# Fitting a nanobody to a DUF7674 domain

How does a binder cover greasy helical side chains while also suiting the polar and charged groups among them? That is the problem at this site on a DUF7674 domain-containing protein from unclassified Bacteroidota, where leucines lie beside serine, glutamine, lysine and arginine. Nothing here is measured: all structures and changes in binding come from computation.

Target sequence: METRIHKALYQWFPDAFSDDKKSVIESDYITLRRLAKYEIKLINGNCENKTEPFKIINLLYSEGSLYEKNTIENEFLKVIASEEKSMTLQEHLNLMPEALRSIYLKVILQN

Starting nanobody: EVQLVESGGGLVQAGGSLRLSCVASGITISNRLMAWYRQPPGNERDWVATIVGPFTDYADSVKGRFTVSRDNAKNTLYLQMNSLEPEDTATYYCWDLDARIWGQGTLVTVSS

Backbone model:
């Protein structure tokens, strides 16, 4: 069965997954890591839609199960956070919905 | 060389208040992510509070009681601690994300 995370990410971000083979359903872990890398590319390219992955992730997180919240934190947010410095952090926080900002800061600080 | 020096710790009764200071040298603290952590006796270091630009955030256990702030002219980070509880007993450290360094810590003891 396709998970809630997988369904939402493929529906909203088909360009992030456009090279996928149709017969393979990847785990939520892989799918979220790929979206994180896609978001980093959108940010680095200053693309118009660079805020959209954060909006969708925020929606999934806010209504998410403990599993979904933990998976989003570990596989999406930590990937973006892995190279954070103070300058990039302020830029990234400004791209996020307000509710996601506190969660992201916890991810950076509670390793 | 970057240095962070905490001060302001001491013995305080439950319900009391303390203000901790972290004086930085070798960096200018404005616009940096800085944080307070604490290490209770015999336990691991826990995150307490952070400040970066206009954003602040707090551990659930201290929300509403602790306030992080900075004075850029004095290059000093503060932690105002109100309504202290015995569970707040710990060595408190400040931390800077970019330099990835800790201060030496200041001991806070809250007696019941």
């Amino acid at each position: 069965m396709e998970t809630r995370i997988h369904k939402a990410l493929y529906q909203w971000f088909p360009d992030a997954f456009s090279d996928d083979k149709k017969s393979v359903i990847e785990s939520d872990y892989i799918t979220l890591r790929r979206l994180a890398k896609y978001e980093i590319k959108l940010i680095n390219g200053n693309c118009e839609n660079k805020t959209e992955p954060f909006k969708i992730i925020n929606l999934l997180y806010s209504e998410g199960s403990l599993y979904e919240k933990n998976t989003i934190e570990n596989e999406f947010l930590k990937v973006i956070a892995s190279e954070e410095k103070s300058m990039t952090l302020q830029e990234h926080l400004n791209l996020m919905p307000e509710a996601l900002r506190s969660i992201y800061l916890k991810v950076i600080l509670q390793n | 060389e970057v240095q962070l020096v905490e001060s302001g710790g001491g013995l305080v009764q439950a319900g009391g208040s303390l203000r901790l200071s972290c004086v930085a040298s070798g960096i200018t603290i404005s616009n940096r992510l800085m944080a307070w952590y604490r290490q209770p006796p015999g336990n691991e270091r826990d995150w307490v509070a952070t400040i970066v630009g206009p954003f602040t955030d707090y551990a659930d256990s201290v929300k509403g009681r602790f306030t992080v702030s900075r004075d850029n002219a004095k290059n000093t980070l503060y932690l105002q601690m109100n309504s202290l509880e015995p569970e707040d007993t710990a060595t408190y450290y400040c931390w800077d994300l970019d330099a990835r360094i800790w201060g030496q810590g200041t001991l806070v003891t809250v007696s019941s």

Numbering runs sequentially along each chain, without an antibody scheme. Every replacement is made in the binder's current lead, initially the starting nanobody, and judged against it.

Design 1. Claim: the L97I variant is a better predicted binder than the current lead. Agree or disagree? Result: Disagree; it is about equal. In CDR3, Leu97 rests against the target's Lys85, whereas isoleucine meets its Ile108. Hydrogen bonds from binder Leu33, Tyr37 and Asp98 to the target also drop out. The contacts shift without a net gain, and the lead stands.

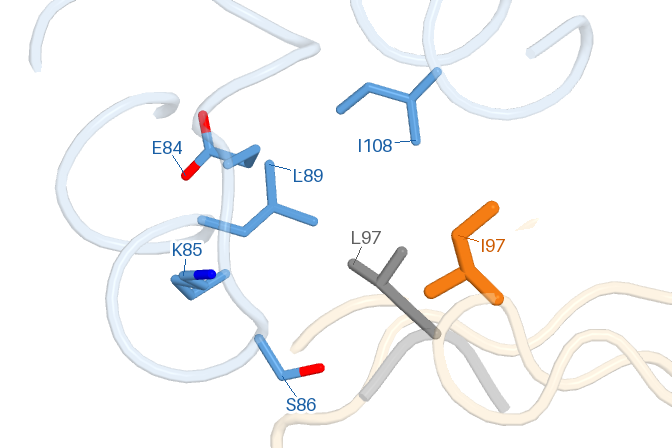
L97I near target Lys85 and Ile108, with the old side chain gray, the new one orange and the target's residues blue. Only one of the repeated predictions is pictured each time, with dashes for its possible hydrogen bonds; the description keeps to bonds found in a majority of the models.

Design 2. Would L33I, L97I and D98T together count as affinity-maturing? Result: No, they erode predicted affinity. In the lead, CDR1's Leu33 packs against target Leu89, Leu97 meets target Lys85, and CDR3's Asp98 hydrogen-bonds to target Ser86. All three new residues branch close to the backbone, which may hinder the fit. The variant has no reliable placement, however, and no single replacement can be blamed.

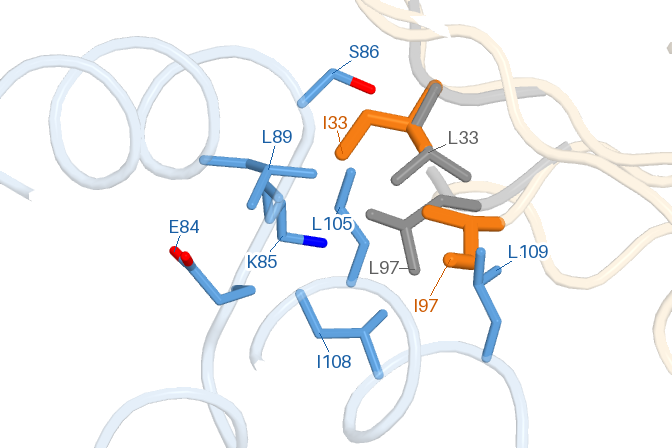
L33I and L97I overlaid on the lead's pose, near target Lys85, Ser86 and Leu89.

Design 3. True or false: R100G would boost affinity for the target. Result: False; predicted affinity goes down. Arg100 of CDR3 only grazes the target's Glu84, and with glycine the complex cannot be modelled with confidence. So faint a contact hardly explains the loss, though removing a charge or loosening the loop might.

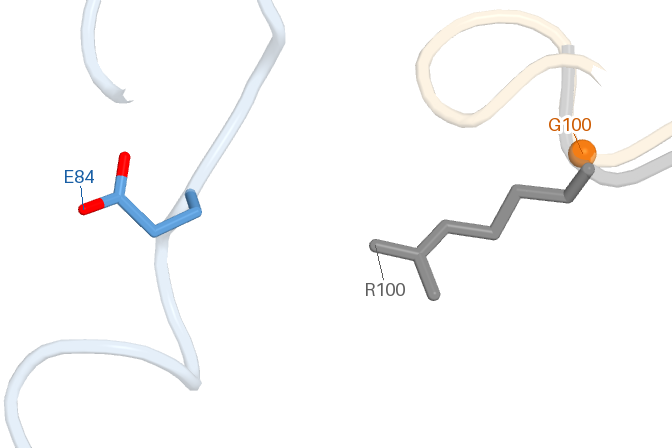
R100G beside target Glu84.

Design 4. Does V52W make the binder stick better to the target? Result: No, it makes predicted binding worse. Val52 in CDR2 nestles against the target's Leu89 and Gln90. The tryptophan variant finds no dependable binding position, plausibly because its double ring needs more room than the helix leaves.

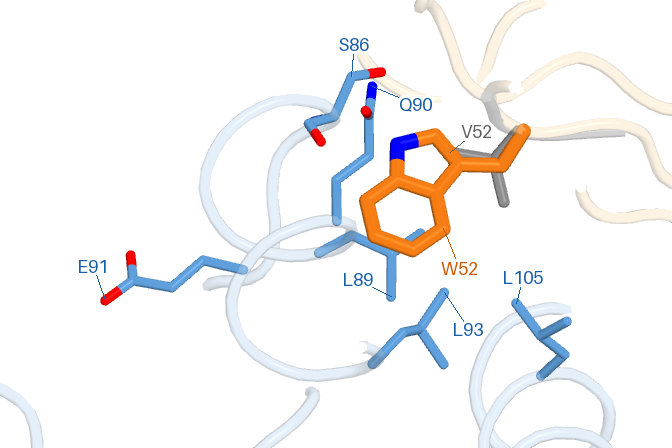
V52W overlaid on the lead's pose, near target Leu89, Gln90 and Leu93.

Design 5. Does D98G undermine what the current lead does well? Result: No, it improves predicted binding and becomes the current lead. Asp98 hydrogen-bonds to the target's Ser86, while glycine makes no lasting contact. Binder Leu33 and Tyr37 also lose hydrogen bonds, and binder Trp95 leaves target Leu109. These losses do not explain a gain; a more flexible CDR3 may let the binder settle differently.

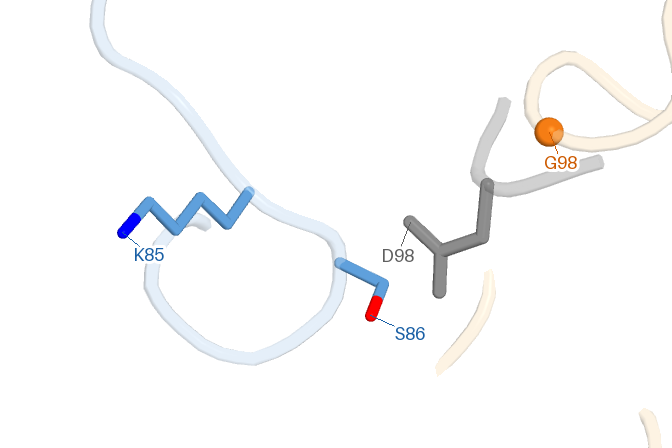
D98G beside target Lys85 and Ser86.

Design 6. Claim: the L97N variant is a better predicted binder than the current lead. Agree or disagree? Result: Agree, and by a large margin, so Asn97 is carried forward with Gly98. Leu97 by now only brushes the target's Ile108. Asparagine instead packs against target Leu109, which the binder's framework residue Trp47 stops touching. A compact, neutral amide may suit a spot beside the helix end, although this exchange of contacts hardly accounts for the size of the gain.

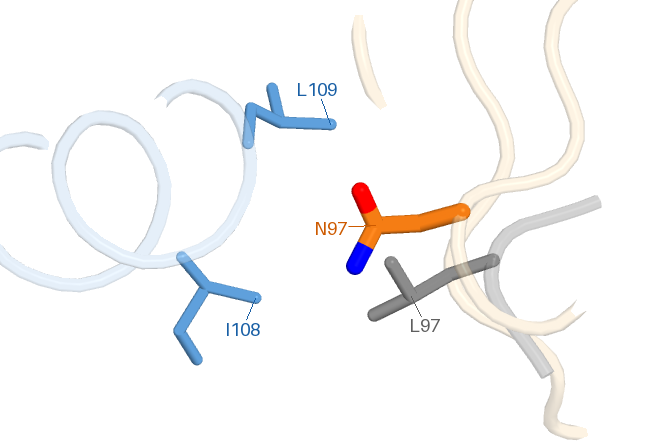
L97N near target Ile108 and Leu109.

Design 7. Would N31D be considered an affinity-maturing change? Result: No, predicted affinity stays flat, and the lead is unchanged. Asn31 in CDR1 hydrogen-bonds to the target's Gln90, which aspartate merely skims. The bond seems to be worth little, perhaps because water can serve these polar groups equally well.

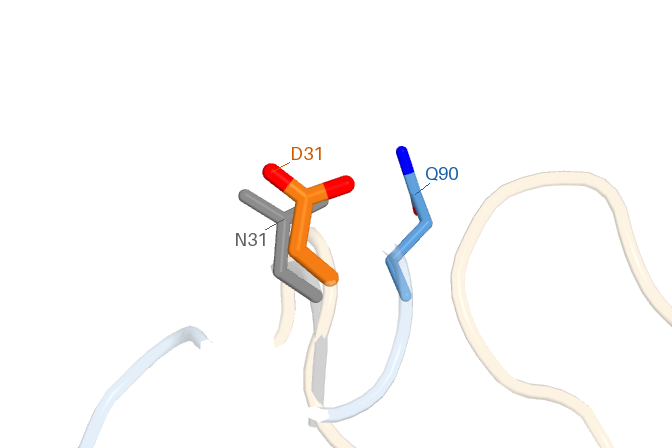
N31D beside target Gln90.

Design 8. True or false: V52A would boost affinity for the target. Result: False; predicted affinity falls. Val52 now packs against the target's Leu89 and Leu105, while alanine scarcely reaches those two or Leu93. Binder Pro54 gains a contact with target Gln90, but that does not make up the loss. With tryptophan also unfavorable, the position appears to prefer a medium-sized side chain.

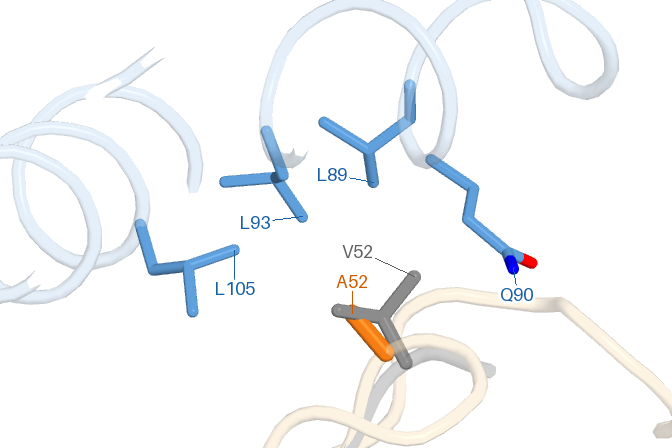
V52A among target Leu89, Gln90, Leu93 and Leu105.

Design 9. Does N97K make the binder stick better to the target? Result: No, predicted binding is worse. Lysine trades asparagine's contact with target Leu109 for packing on Ile108 and a hydrogen bond to the backbone of Asn111. Binder Trp47 regains target Leu109, but binder Leu33 loses it, and binder Val52 parts from target Leu105. The long, charged side chain may buy its bond at the expense of neighboring nonpolar packing.

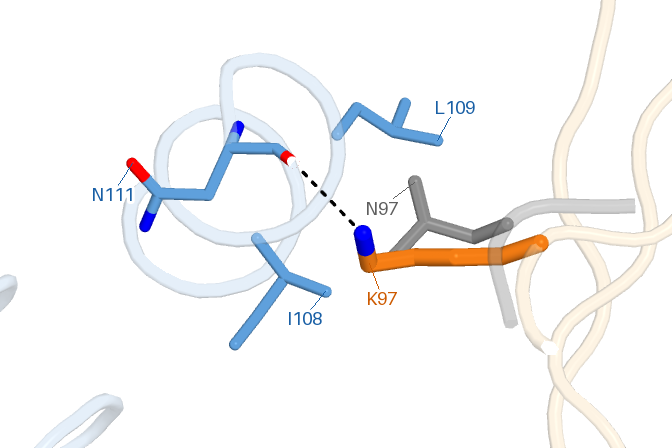
N97K near target Ile108, Leu109 and Asn111.

Design 10. Do L33W, G53S and F55T together undermine what the current lead does well? Result: Yes, predicted binding is far worse. The lead's Leu33 contacts target Leu89, Leu105, Ile108 and Leu109. In CDR2, Gly53 lightly touches target Gln90, and Phe55 lies against target Leu93 and Arg101. The variant cannot be placed reliably. Crowding at position 33 and loss of the aromatic ring at 55 are both plausible causes, but the effects cannot be separated.

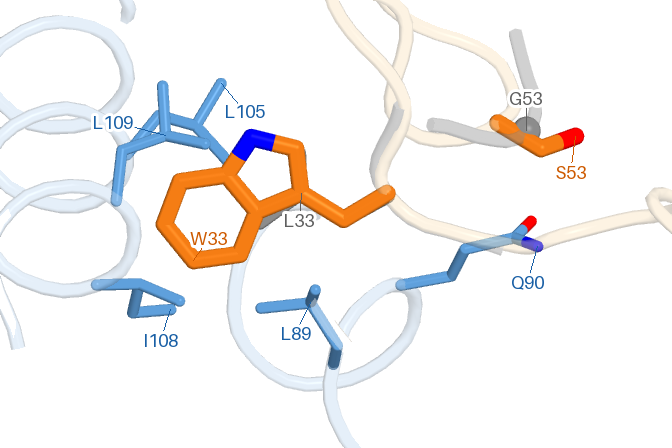
L33W and G53S overlaid on the lead's pose, near target Leu89, Gln90, Leu105, Ile108 and Leu109.

Design 11. Claim: the N97I variant is a better predicted binder than the current lead. Agree or disagree? Result: Disagree; it is far worse. Asn97 sits against the target's Leu109, and isoleucine leaves no trustworthy model of the complex. This agrees with the earlier designs, where isoleucine only matched leucine and asparagine far surpassed leucine. A nonpolar neighbor on the target evidently need not call for a nonpolar partner.

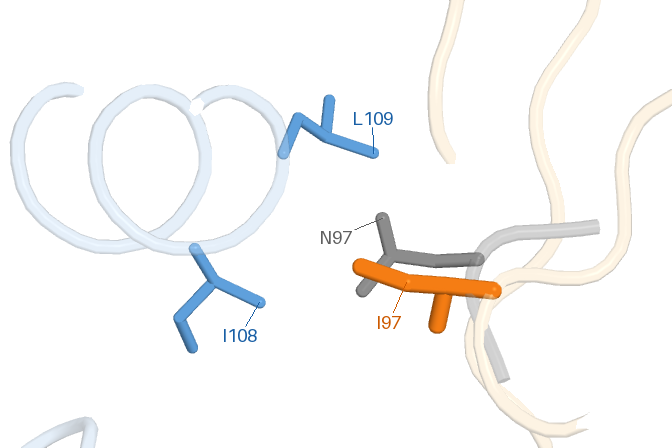
N97I near target Ile108 and Leu109.

Design 12. Would N31D, A99S and R100K together count as affinity-maturing? Result: No, predicted affinity stays flat, and none is kept. Position 31 loses its hydrogen bond to target Gln90, and neither alanine nor serine at CDR3 position 99 holds a contact. The lead's Arg100 now hydrogen-bonds to the backbone of target Asn111, a residue that lysine only brushes. Both bonds look dispensable.

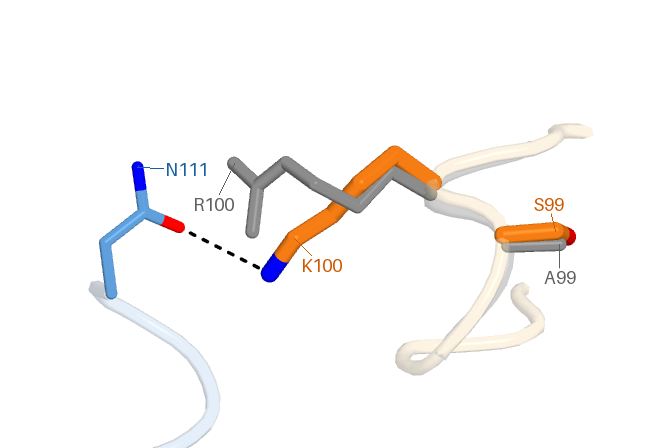
R100K and A99S near target Asn111.

Design 13. True or false: N31R would boost affinity for the target. Result: False; predicted affinity stays level. Arginine gives up the hydrogen bond to target Gln90 for glancing contacts with Ser86, Met87 and Gln90, while binder Pro54 comes to rest on Gln90. Neutral, negative and positive residues all fare alike at position 31, which suggests a tolerant edge of the interface.

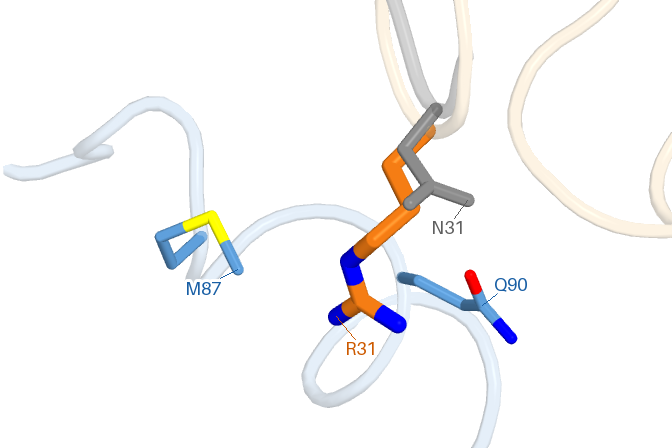
N31R near target Met87 and Gln90.

Design 14. Does R100K alone make the binder stick better to the target? Result: No, predicted binding stays roughly where it was. Arginine's bond to the backbone of target Asn111 gives way to faint contacts with Ile108 and Asn111. Since lysine is tolerated and glycine, in an earlier lead, is not, length or positive charge may matter more than that bond.

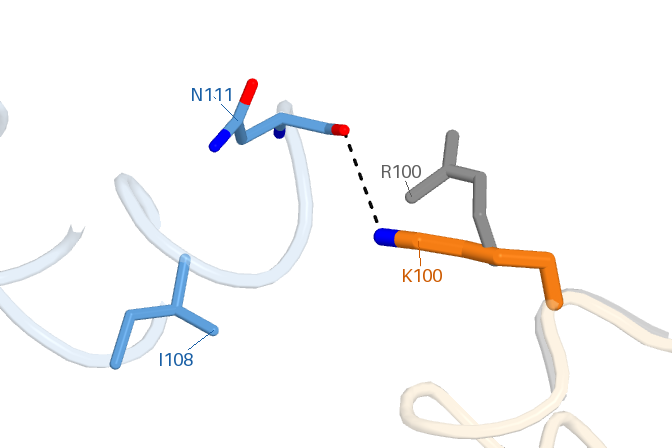
R100K near target Ile108 and Asn111.

Design 15. Do S30E, R32N and G98D together undermine what the current lead does well? Result: No, they improve predicted binding and form the new lead. CDR1 positions 30 and 32 have no steady hold on the target before or after. The restored Asp98, unlike glycine, grazes target Ser86, and binder Val52 loses its packing on target Leu89 and Leu105. The contacts do not explain the gain. Each replacement makes the binder more negative, which may suit a site bearing Arg101 and Lys106, but none can be credited individually.

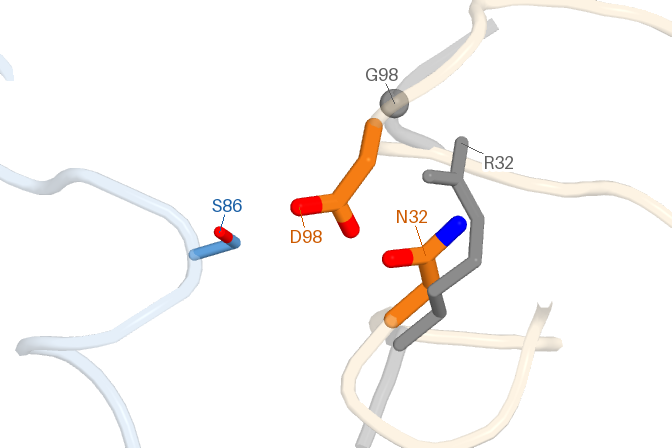
G98D and R32N near target Ser86.

Design 16. Claim: the D57T variant is a better predicted binder than the current lead. Agree or disagree? Result: Disagree; it is worse. Asp57 in CDR2 packs against and hydrogen-bonds to target Ser102, and forms a salt bridge with target Lys106. Threonine packs on Ser102 and Leu105 but makes neither polar link. New contacts from binder Ala35 to target Leu109 and binder Val52 to target Leu105 fail to compensate, which suggests that the carboxylate matters.

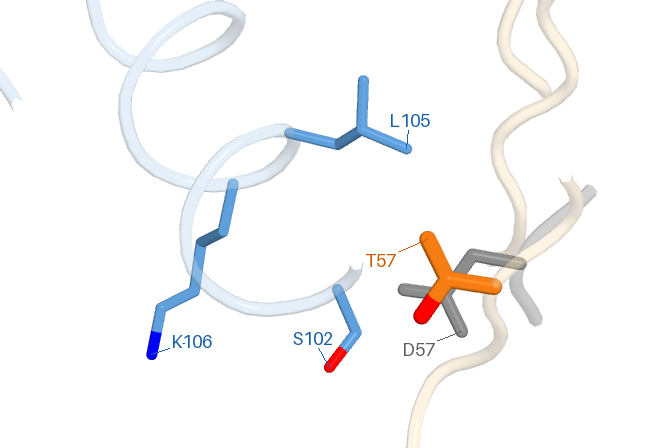
D57T near target Ser102, Leu105 and Lys106.

The best overall is design 15, which differs from the start by S30E, R32N and L97N, with position 98 back to aspartate. Its predicted binding is far better than the starting nanobody's, and its modelled interface is moderately confident.

Final sequence: EVQLVESGGGLVQAGGSLRLSCVASGITIENNLMAWYRQPPGNERDWVATIVGPFTDYADSVKGRFTVSRDNAKNTLYLQMNSLEPEDTATYYCWDNDARIWGQGTLVTVSS

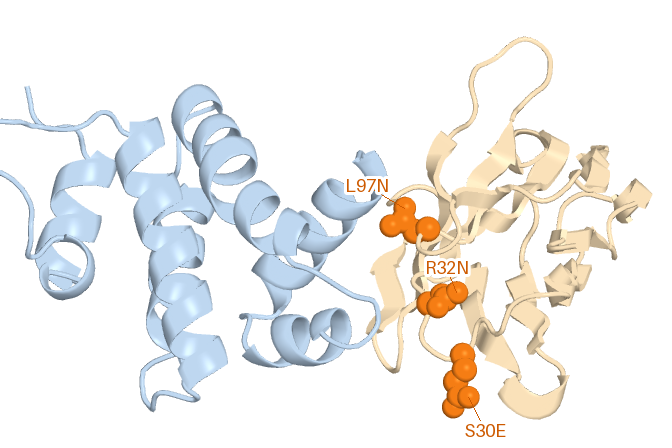
The whole final complex, with the target pale blue, the binder pale orange and side chains that differ from the start as orange spheres.

What does this target want? The predictions favor nonpolar cover for its helices, with Leu33 against target Leu89, Leu105, Ile108 and Leu109, and Phe55 against target Gln90, Leu93, Asn94 and Arg101. Neither binder position is varied alone, so this advice rests mainly on contacts. Beside that cover, they favor an acidic residue at binder position 57 for target Ser102 and Lys106, with the binder's Trp47 also packing on Lys106. The clearest preference is for small, neutral asparagine at binder position 97, against target Leu109.

Elsewhere on the binder, the predictions favor valine at 52, although its packing fades in the final model, and a long basic residue at 100. Position 31 is permissive, and the choice at 98 may depend on its surroundings. They argue against leucine, isoleucine or lysine at 97, tryptophan or alanine at 52, glycine at 100, and trading the salt bridge at 57 for extra packing.